The target is the bacterial type III effector HopPmaJ(Pto).

Target sequence: MHQEPFLQALRQAPEGQTFQATQAFIDTAFHYRPTRFSNGPLVNEAGKNEGSCKIFAMALLLGLSESECLQCFGDYYRIDVLDNPQAKDHANIRQFIKTGYAGLQFDEPALRLRNSPESR

Starting nanobody, numbered sequentially along the chain: EVQLVESGGGVVQPGGSLRLSCAASGFTSDLLFMYWYRQAAGIERELIASITILQSARYVDSVKGRFTISRDNSENTMYLQMNSLRAEDTGLYYCAAGSEFALRAEDISYWGQGTLVTVSS

Predicted complex (target, then binder):
């Protein structure tokens, strides 16, 4: 797993991070398991809101700041949410702005390492 | 059955150093998150540092720059290097771990018994 190029790109140009690049990194670096998770008062059943599930789980494992986590949503955050503060779409992004990591709780690990020499 | 066993506590003078260890055994899934908590007498446990299986470390401000958390995933052992110790660092230091993210002590899956650190002249 090669997390360093992803972290470098995110930290050098956070407003350039796209949702698609983030999802591709997660799918390459991890095995995903649909998992029930809560985000403040929002409850996401296993298999729902999988983009958010993956991003939140990855961000916790990589130790991203809350700002970096939000940038991983790309234009869903920077345009759909930030330019439309009264809209109700992207509820998990909007809620994470309010409660951050403190509001997150996963029932089970959503991500497992694919290929780690330490895991053999 | 999961066990976390701390060691390395002791008595040290202000300005001194100690290295704590936490050996983990008996787990059936990866411990994605490991933590050091400390508890002064009569106070609730407080998180002081955490580290993920991917080696991402976080610290509270009061220990940042003085303490270093690390983990050896091949030996399932976590460490806390404590430098420049102060009297206010005195307390019982707990190893904690889980496969789920947890900010609150009550949500943490596994706890060690604690190792006592006393900083006194």
């Amino acid at each position: 797993m090669h997390q360093e190029p992803f972290l470098q790109a995110l930290r050098q140009a956070p407003e350039g991070q796209t949702f698609q690049a983030t999802q591709a990194f997660i799918d390459t670096a991890f095995h995903y398991r649909p998992t029930r998770f809560s985000n403040g008062p929002l409850v996401n059943e296993a298999g729902k809101n999988e983009g958010s599930c993956k991003i939140f789980a990855m961000a916790l494992l990589l130790g991203l700041s809350e700002s970096e986590c939000l940038q991983c949503f790309g234009d869903y955050y920077r345009i759909d949410v930030l330019d439309n503060p009264q809209a109700k779409d992207h509820a998990n992004i909007r809620q994470f702005i309010k409660t951050g990591y403190a509001g997150l709780q996963f029932d089970e690990p959503a991500l497992r390492l694919r290929n780690s020499p330490e895991s053999r | 059955e999961v066990q976390l066993v701390e060691s390395g506590g002791g008595v040290v003078q202000p300005g001194g150093s100690l290295r704590l260890s936490c050996a983990a055994s008996g787990f059936t899934s990866d411990l994605l998150f490991m933590y050091w908590y400390r508890q002064a007498a009569g106070i609730e446990r407080e998180l002081i540092a955490s580290i993920t299986i991917l080696q991402s470390a976080r610290y509270v401000d009061s220990v940042k720059g003085r303490f270093t958390i690390s983990r050896d995933n091949s030996e399932n052992t976590m460490y806390l290097q404590m430098n420049s110790l102060r009297a206010e660092d005195t307390g019982l230091y707990y190893c904690a771990a889980g496969s789920e993210f947890a900010l609150r002590a009550e949500d943490i899956s596994y706890w060690g018994q604690g190792t006592l650190v006393t900083v006194s002249s």

All structures and binding effects described here are computed, and none is measured.

## Round 1: Ser56Thr

Ser56Thr, in the binder's CDR2 loop, is strongly disfavored by the calculation. Serine lies against target Leu62 and hydrogen-bonds to the backbone of Leu62 and Gly63, whereas the variant cannot be placed reliably. Threonine keeps the hydroxyl, so its extra methyl group may crowd the site.

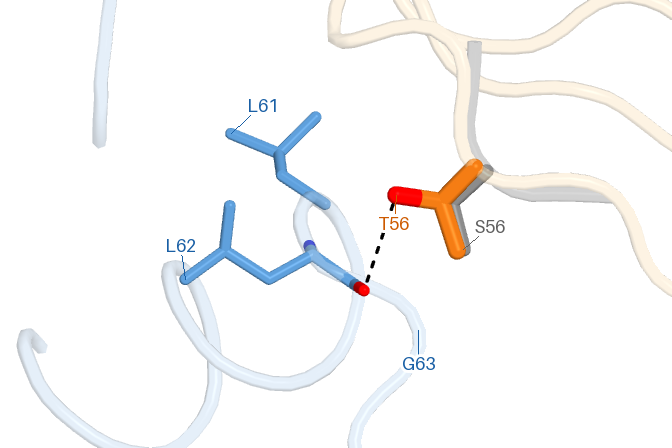
Ser56Thr beside target Leu61, Leu62 and Gly63, with the old side chain gray, the new one orange and target residues blue. In every panel, a dashed line is a polar contact in that particular model; the text goes by what most predictions agree on, which may be fewer bonds.

## Round 2: Leu32Tyr

Leu32Tyr, in CDR1, gives a better predicted binder and becomes the current lead. Leucine touches target Leu61 and Pro109. Tyrosine keeps Leu61, trades Pro109 for Arg112 and hydrogen-bonds to the Leu113 backbone, while binder Asp30 gains a salt bridge to target Arg112. The longer, hydroxyl-tipped side chain may help directly or by repositioning its loop.

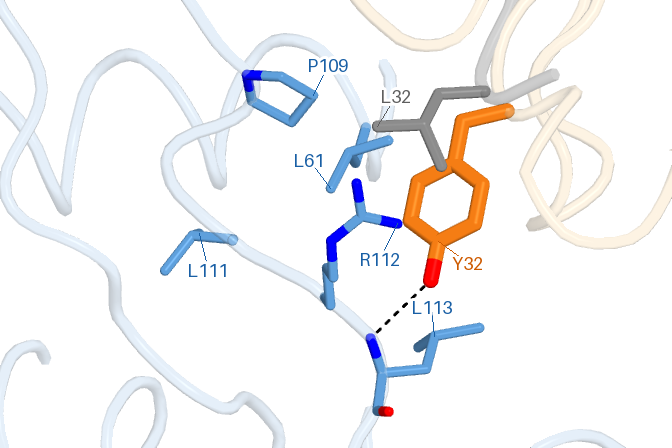
Leu32Tyr among target Leu61, Pro109, Arg112 and Leu113.

## Round 3: Ser56Asp

Ser56Asp comes out far behind the current lead in the prediction. Serine hydrogen-bonds to the backbone of target Leu62; with aspartate, no dependable complex emerges. A larger, negatively charged group probably fits poorly so near backbone carbonyls.

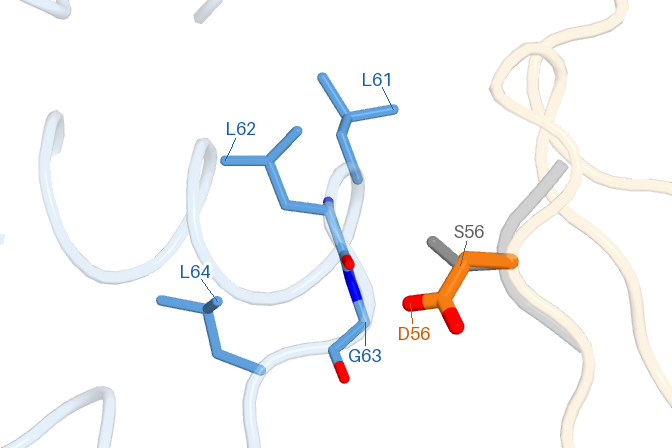
Ser56Asp laid onto the earlier pose, near target Leu62 and Gly63.

## Round 4: Phe33Ser

Phe33Ser, in CDR1, is predicted to be very harmful. The phenyl ring rests on target Leu60 and Leu61, and without it the binder's position is uncertain. Small, polar serine presumably cannot cover this hydrophobic stretch of helix.

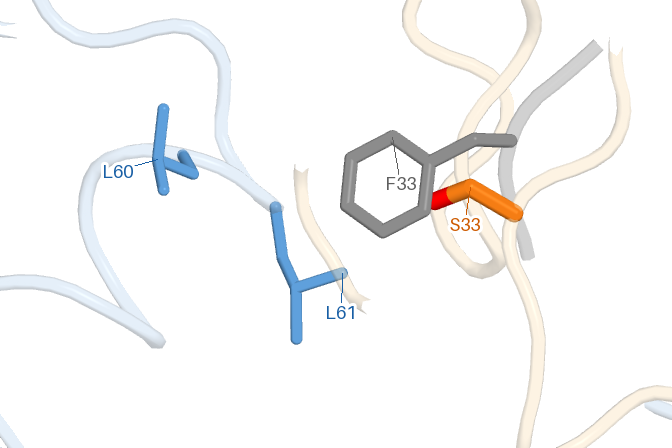
Phe33Ser next to target Leu60 and Leu61.

## Round 5: Tyr32Asn

Tyr32Asn is inferior to the current lead by the score. Asparagine still meets target Leu61 but gives up the Arg112 contact and the hydrogen bond to Leu113. Binder Ile53 also leaves target Leu113, although binder Ser99 picks up target Pro109. Asparagine seems too short to replace tyrosine's hydrogen bond and too polar to pack well.

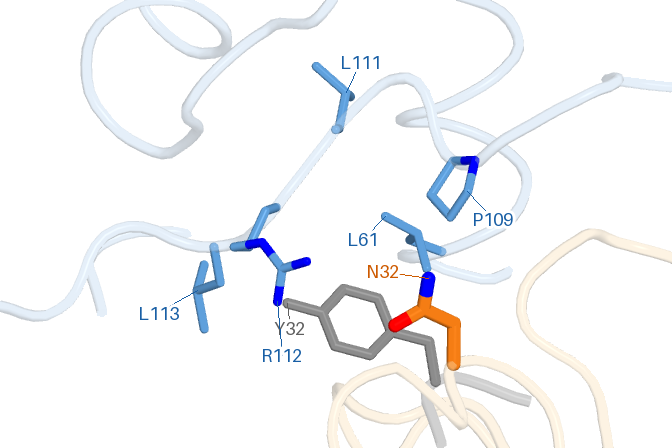
Tyr32Asn with target Leu61, Pro109, Arg112 and Leu113.

## Round 6: Leu54Ile

Leu54Ile, in CDR2, makes a much poorer predicted binder. Leucine nestles among target Met1, Phe30, Leu61, Leu62 and Leu113, while its isomer yields no trustworthy arrangement. Both are hydrophobic, so shape is the likely cause: isoleucine branches closer to the backbone.

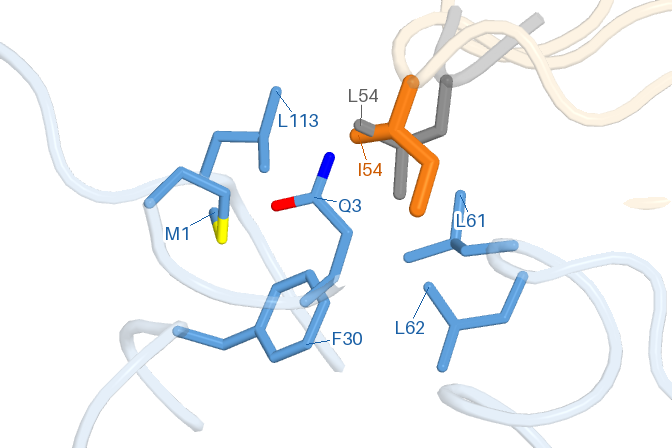
Leu54Ile amid target Met1, Phe30, Leu61, Leu62 and Leu113.

## Round 7: Ser56Met

With Ser56Met, the design is far inferior by the score. Methionine cannot make serine's side-chain hydrogen bond to target Leu62, and the modelled complex becomes unreliable. Threonine, aspartate and methionine differ chemically but are all larger than serine, which points to limited room.

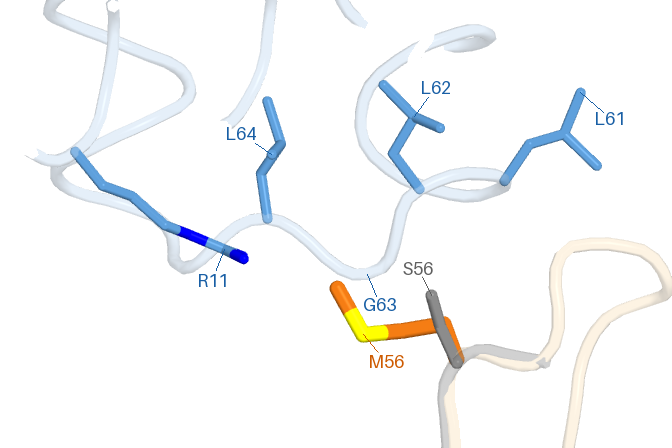
Ser56Met laid onto the earlier pose, near target Arg11, Leu62 and Gly63.

## Round 8: Glu100Ile

Glu100Ile, in CDR3, comes out far ahead in the prediction and joins Tyr32 in the current lead. Glutamate touches only target Pro109, whereas isoleucine packs against Phe106, Glu108 and Pro109. The gain plausibly combines wider nonpolar contact with the removal of a negative charge near target Asp107 and Glu108.

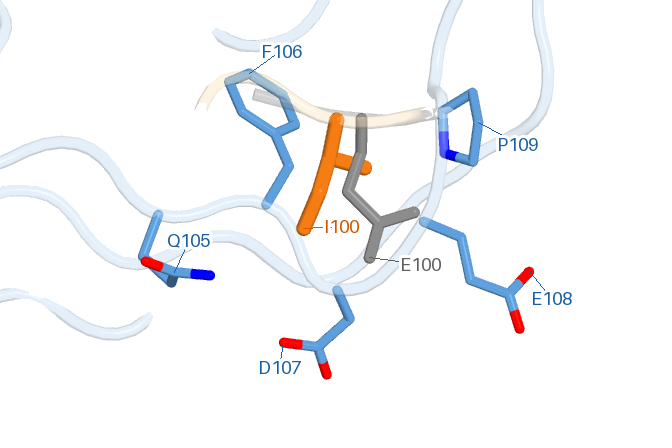
Glu100Ile alongside target Phe106, Asp107, Glu108 and Pro109.

## Round 9: Tyr32Arg

Tyr32Arg is heavily disfavored by the calculation. Tyrosine spans target Leu61, Arg112 and the Leu113 backbone, but the arginine variant finds no convincing fit. Its positive charge may be repelled by target Arg112 and would be a poor partner for Leu61.

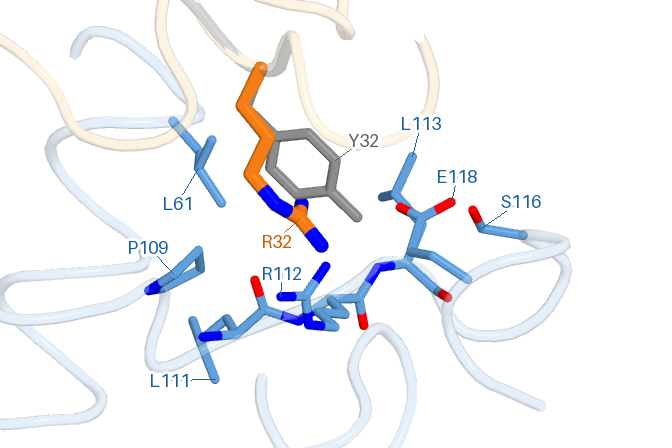
Tyr32Arg overlaid on the earlier pose, with target Leu61, Arg112 and Leu113.

## Round 10: Asp30Leu

Asp30Leu, in CDR1, leaves a far poorer predicted binder. Aspartate forms the salt bridge to target Arg112, and the binding geometry is unresolved once leucine replaces it. The two side chains have broadly similar shapes, suggesting that the charge is what matters.

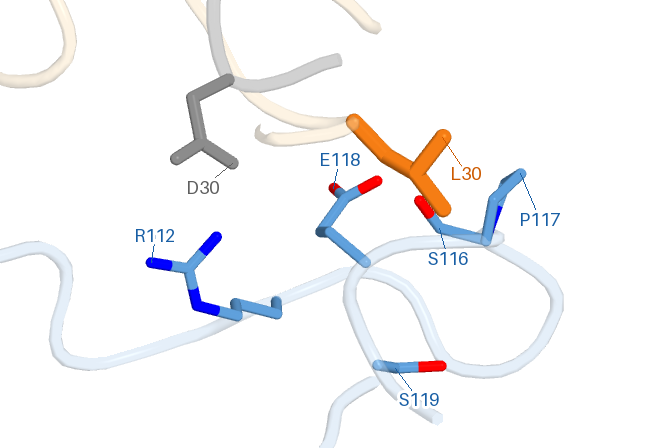
Asp30Leu overlaid on the earlier pose, near target Arg112, Ser116 and Glu118.

## Round 11: Arg58Thr

Arg58Thr, in CDR2, falls far behind in the prediction. Arginine lies against target Gly63 and hydrogen-bonds to the Leu64 backbone; the variant has no well-defined placement. Threonine is probably too short to reach this target loop.

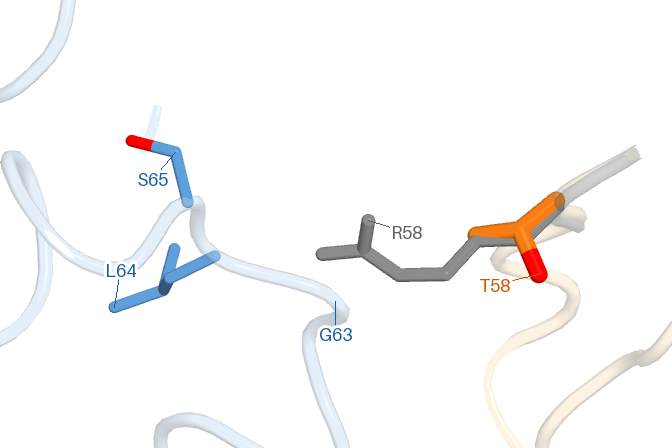
Arg58Thr laid onto the earlier pose, beside target Gly63, Leu64 and Ser65.

## Round 12: Thr52Pro

Thr52Pro, also in CDR2, is predicted to be severely harmful. Threonine both packs against target Leu61 and hydrogen-bonds to its backbone. Proline, for which no reliable complex appears, cannot donate that bond and may also distort the binder's loop.

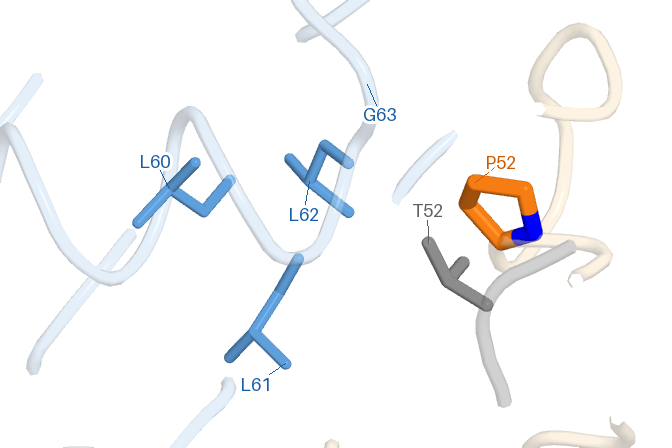
Thr52Pro near target Leu60, Leu61, Leu62 and Gly63.

## Round 13: Tyr32Leu

Tyr32Leu, a return to the starting residue, is predicted to be harmless: it is about level with the current lead, which keeps tyrosine. Leucine holds target Leu61 but loses the Arg112 contact and the Leu113 hydrogen bond, and binder Arg58 slips off target Gly63.

The contacts do not explain this tie, given tyrosine's advantage in round 2. Ile100 is now present, so the value of one substitution may depend on the rest of the design.

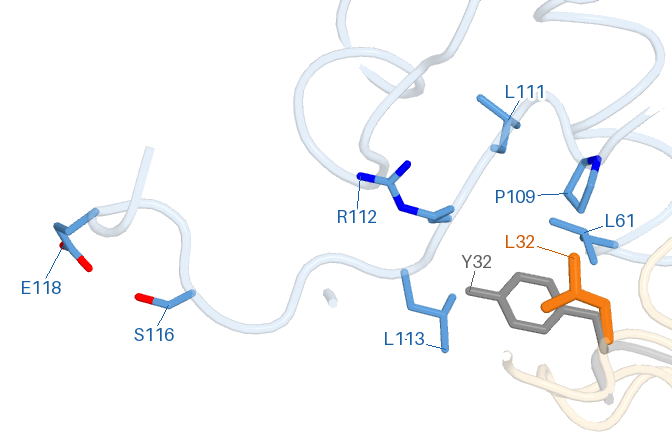
Tyr32Leu among target Leu61, Pro109, Arg112 and Leu113.

## Round 14: Ser29Arg

Ser29Arg, in CDR1, is greatly inferior by the score. Serine only grazes target Glu118, yet the variant cannot be positioned with confidence. So faint a contact does not account for the result, though arginine's bulk might disturb the loop carrying binder Asp30.

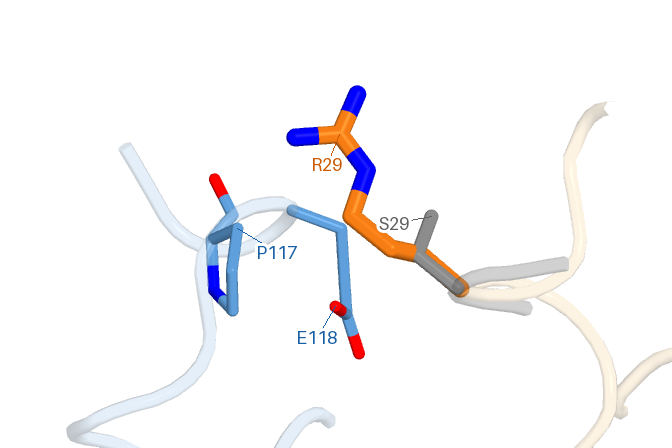
Ser29Arg overlaid on the earlier pose, near target Pro117 and Glu118.

## Round 15: Thr52Ser

Thr52Ser is sharply disfavored by the calculation. Serine retains a hydroxyl that could bond to the backbone of target Leu61, but no credible binding mode results. Threonine's methyl group may be needed to pack against Leu61 and keep the hydroxyl oriented.

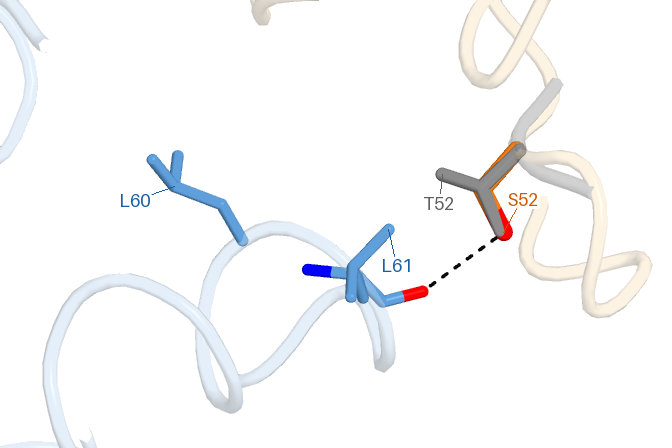
Thr52Ser beside target Leu60 and Leu61.

## Round 16: Ser56Ala

Ser56Ala is superior by the score and is carried into the current lead. Alanine keeps serine's packing against target Leu62 without the backbone hydrogen bond, and binder Arg58 loses its contact with target Gly63. These losses do not explain an improvement. Considering every variant at position 56, small size seems to matter more than the hydrogen bond, which may not repay the cost of taking a hydroxyl out of water.

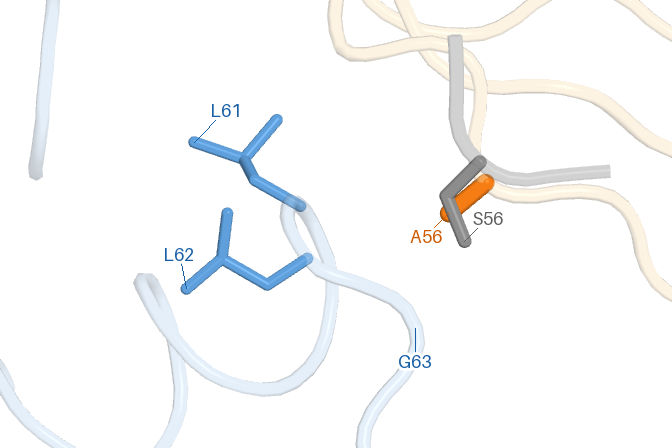
Ser56Ala next to target Leu61, Leu62 and Gly63.

## The final design

The best design overall carries Leu32Tyr + Ser56Ala + Glu100Ile and is a far better predicted binder than the start, with a confidently modelled interface.

Final sequence: EVQLVESGGGVVQPGGSLRLSCAASGFTSDLYFMYWYRQAAGIERELIASITILQAARYVDSVKGRFTISRDNSENTMYLQMNSLRAEDTGLYYCAAGSIFALRAEDISYWGQGTLVTVSS

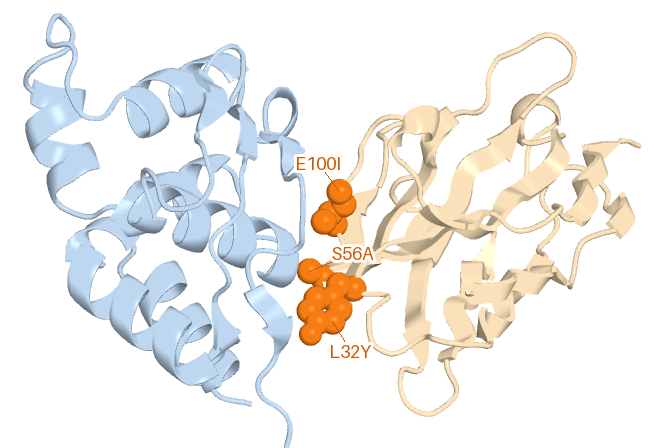
The final complex, with the target pale blue, the binder pale orange and the side chains from Leu32Tyr + Ser56Ala + Glu100Ile as orange spheres.

## What this target wants from a binder

The predictions favor closely fitted hydrophobic cover over target Leu60, Leu61 and Leu62. On the binder, that means an aromatic ring at 33, threonine's hydroxyl and methyl at 52, leucine's particular shape at 54 and a very small residue at 56, preferably alanine. Near target Glu108 and Pro109, nonpolar isoleucine at 100 is much preferred to glutamate.

Around target Arg112 and Leu113, the calculation favors a negative charge at binder position 30 and tyrosine at 32, with leucine comparable once Ile100 is present. Binder Arg58 is strongly preferred to threonine, although it is not among the final contacts. Binder Ile53, Phe101 and Leu103 add nonpolar packing but are untested.

The predictions argue against arginine at 29 or 32, asparagine at 32, serine at 33, proline at 52, loss of the charge at 30 and anything larger than serine at 56. Even conservative substitutions in CDR2 call for caution, since adding, removing or moving a single methyl group there can be enough to undo the predicted fit.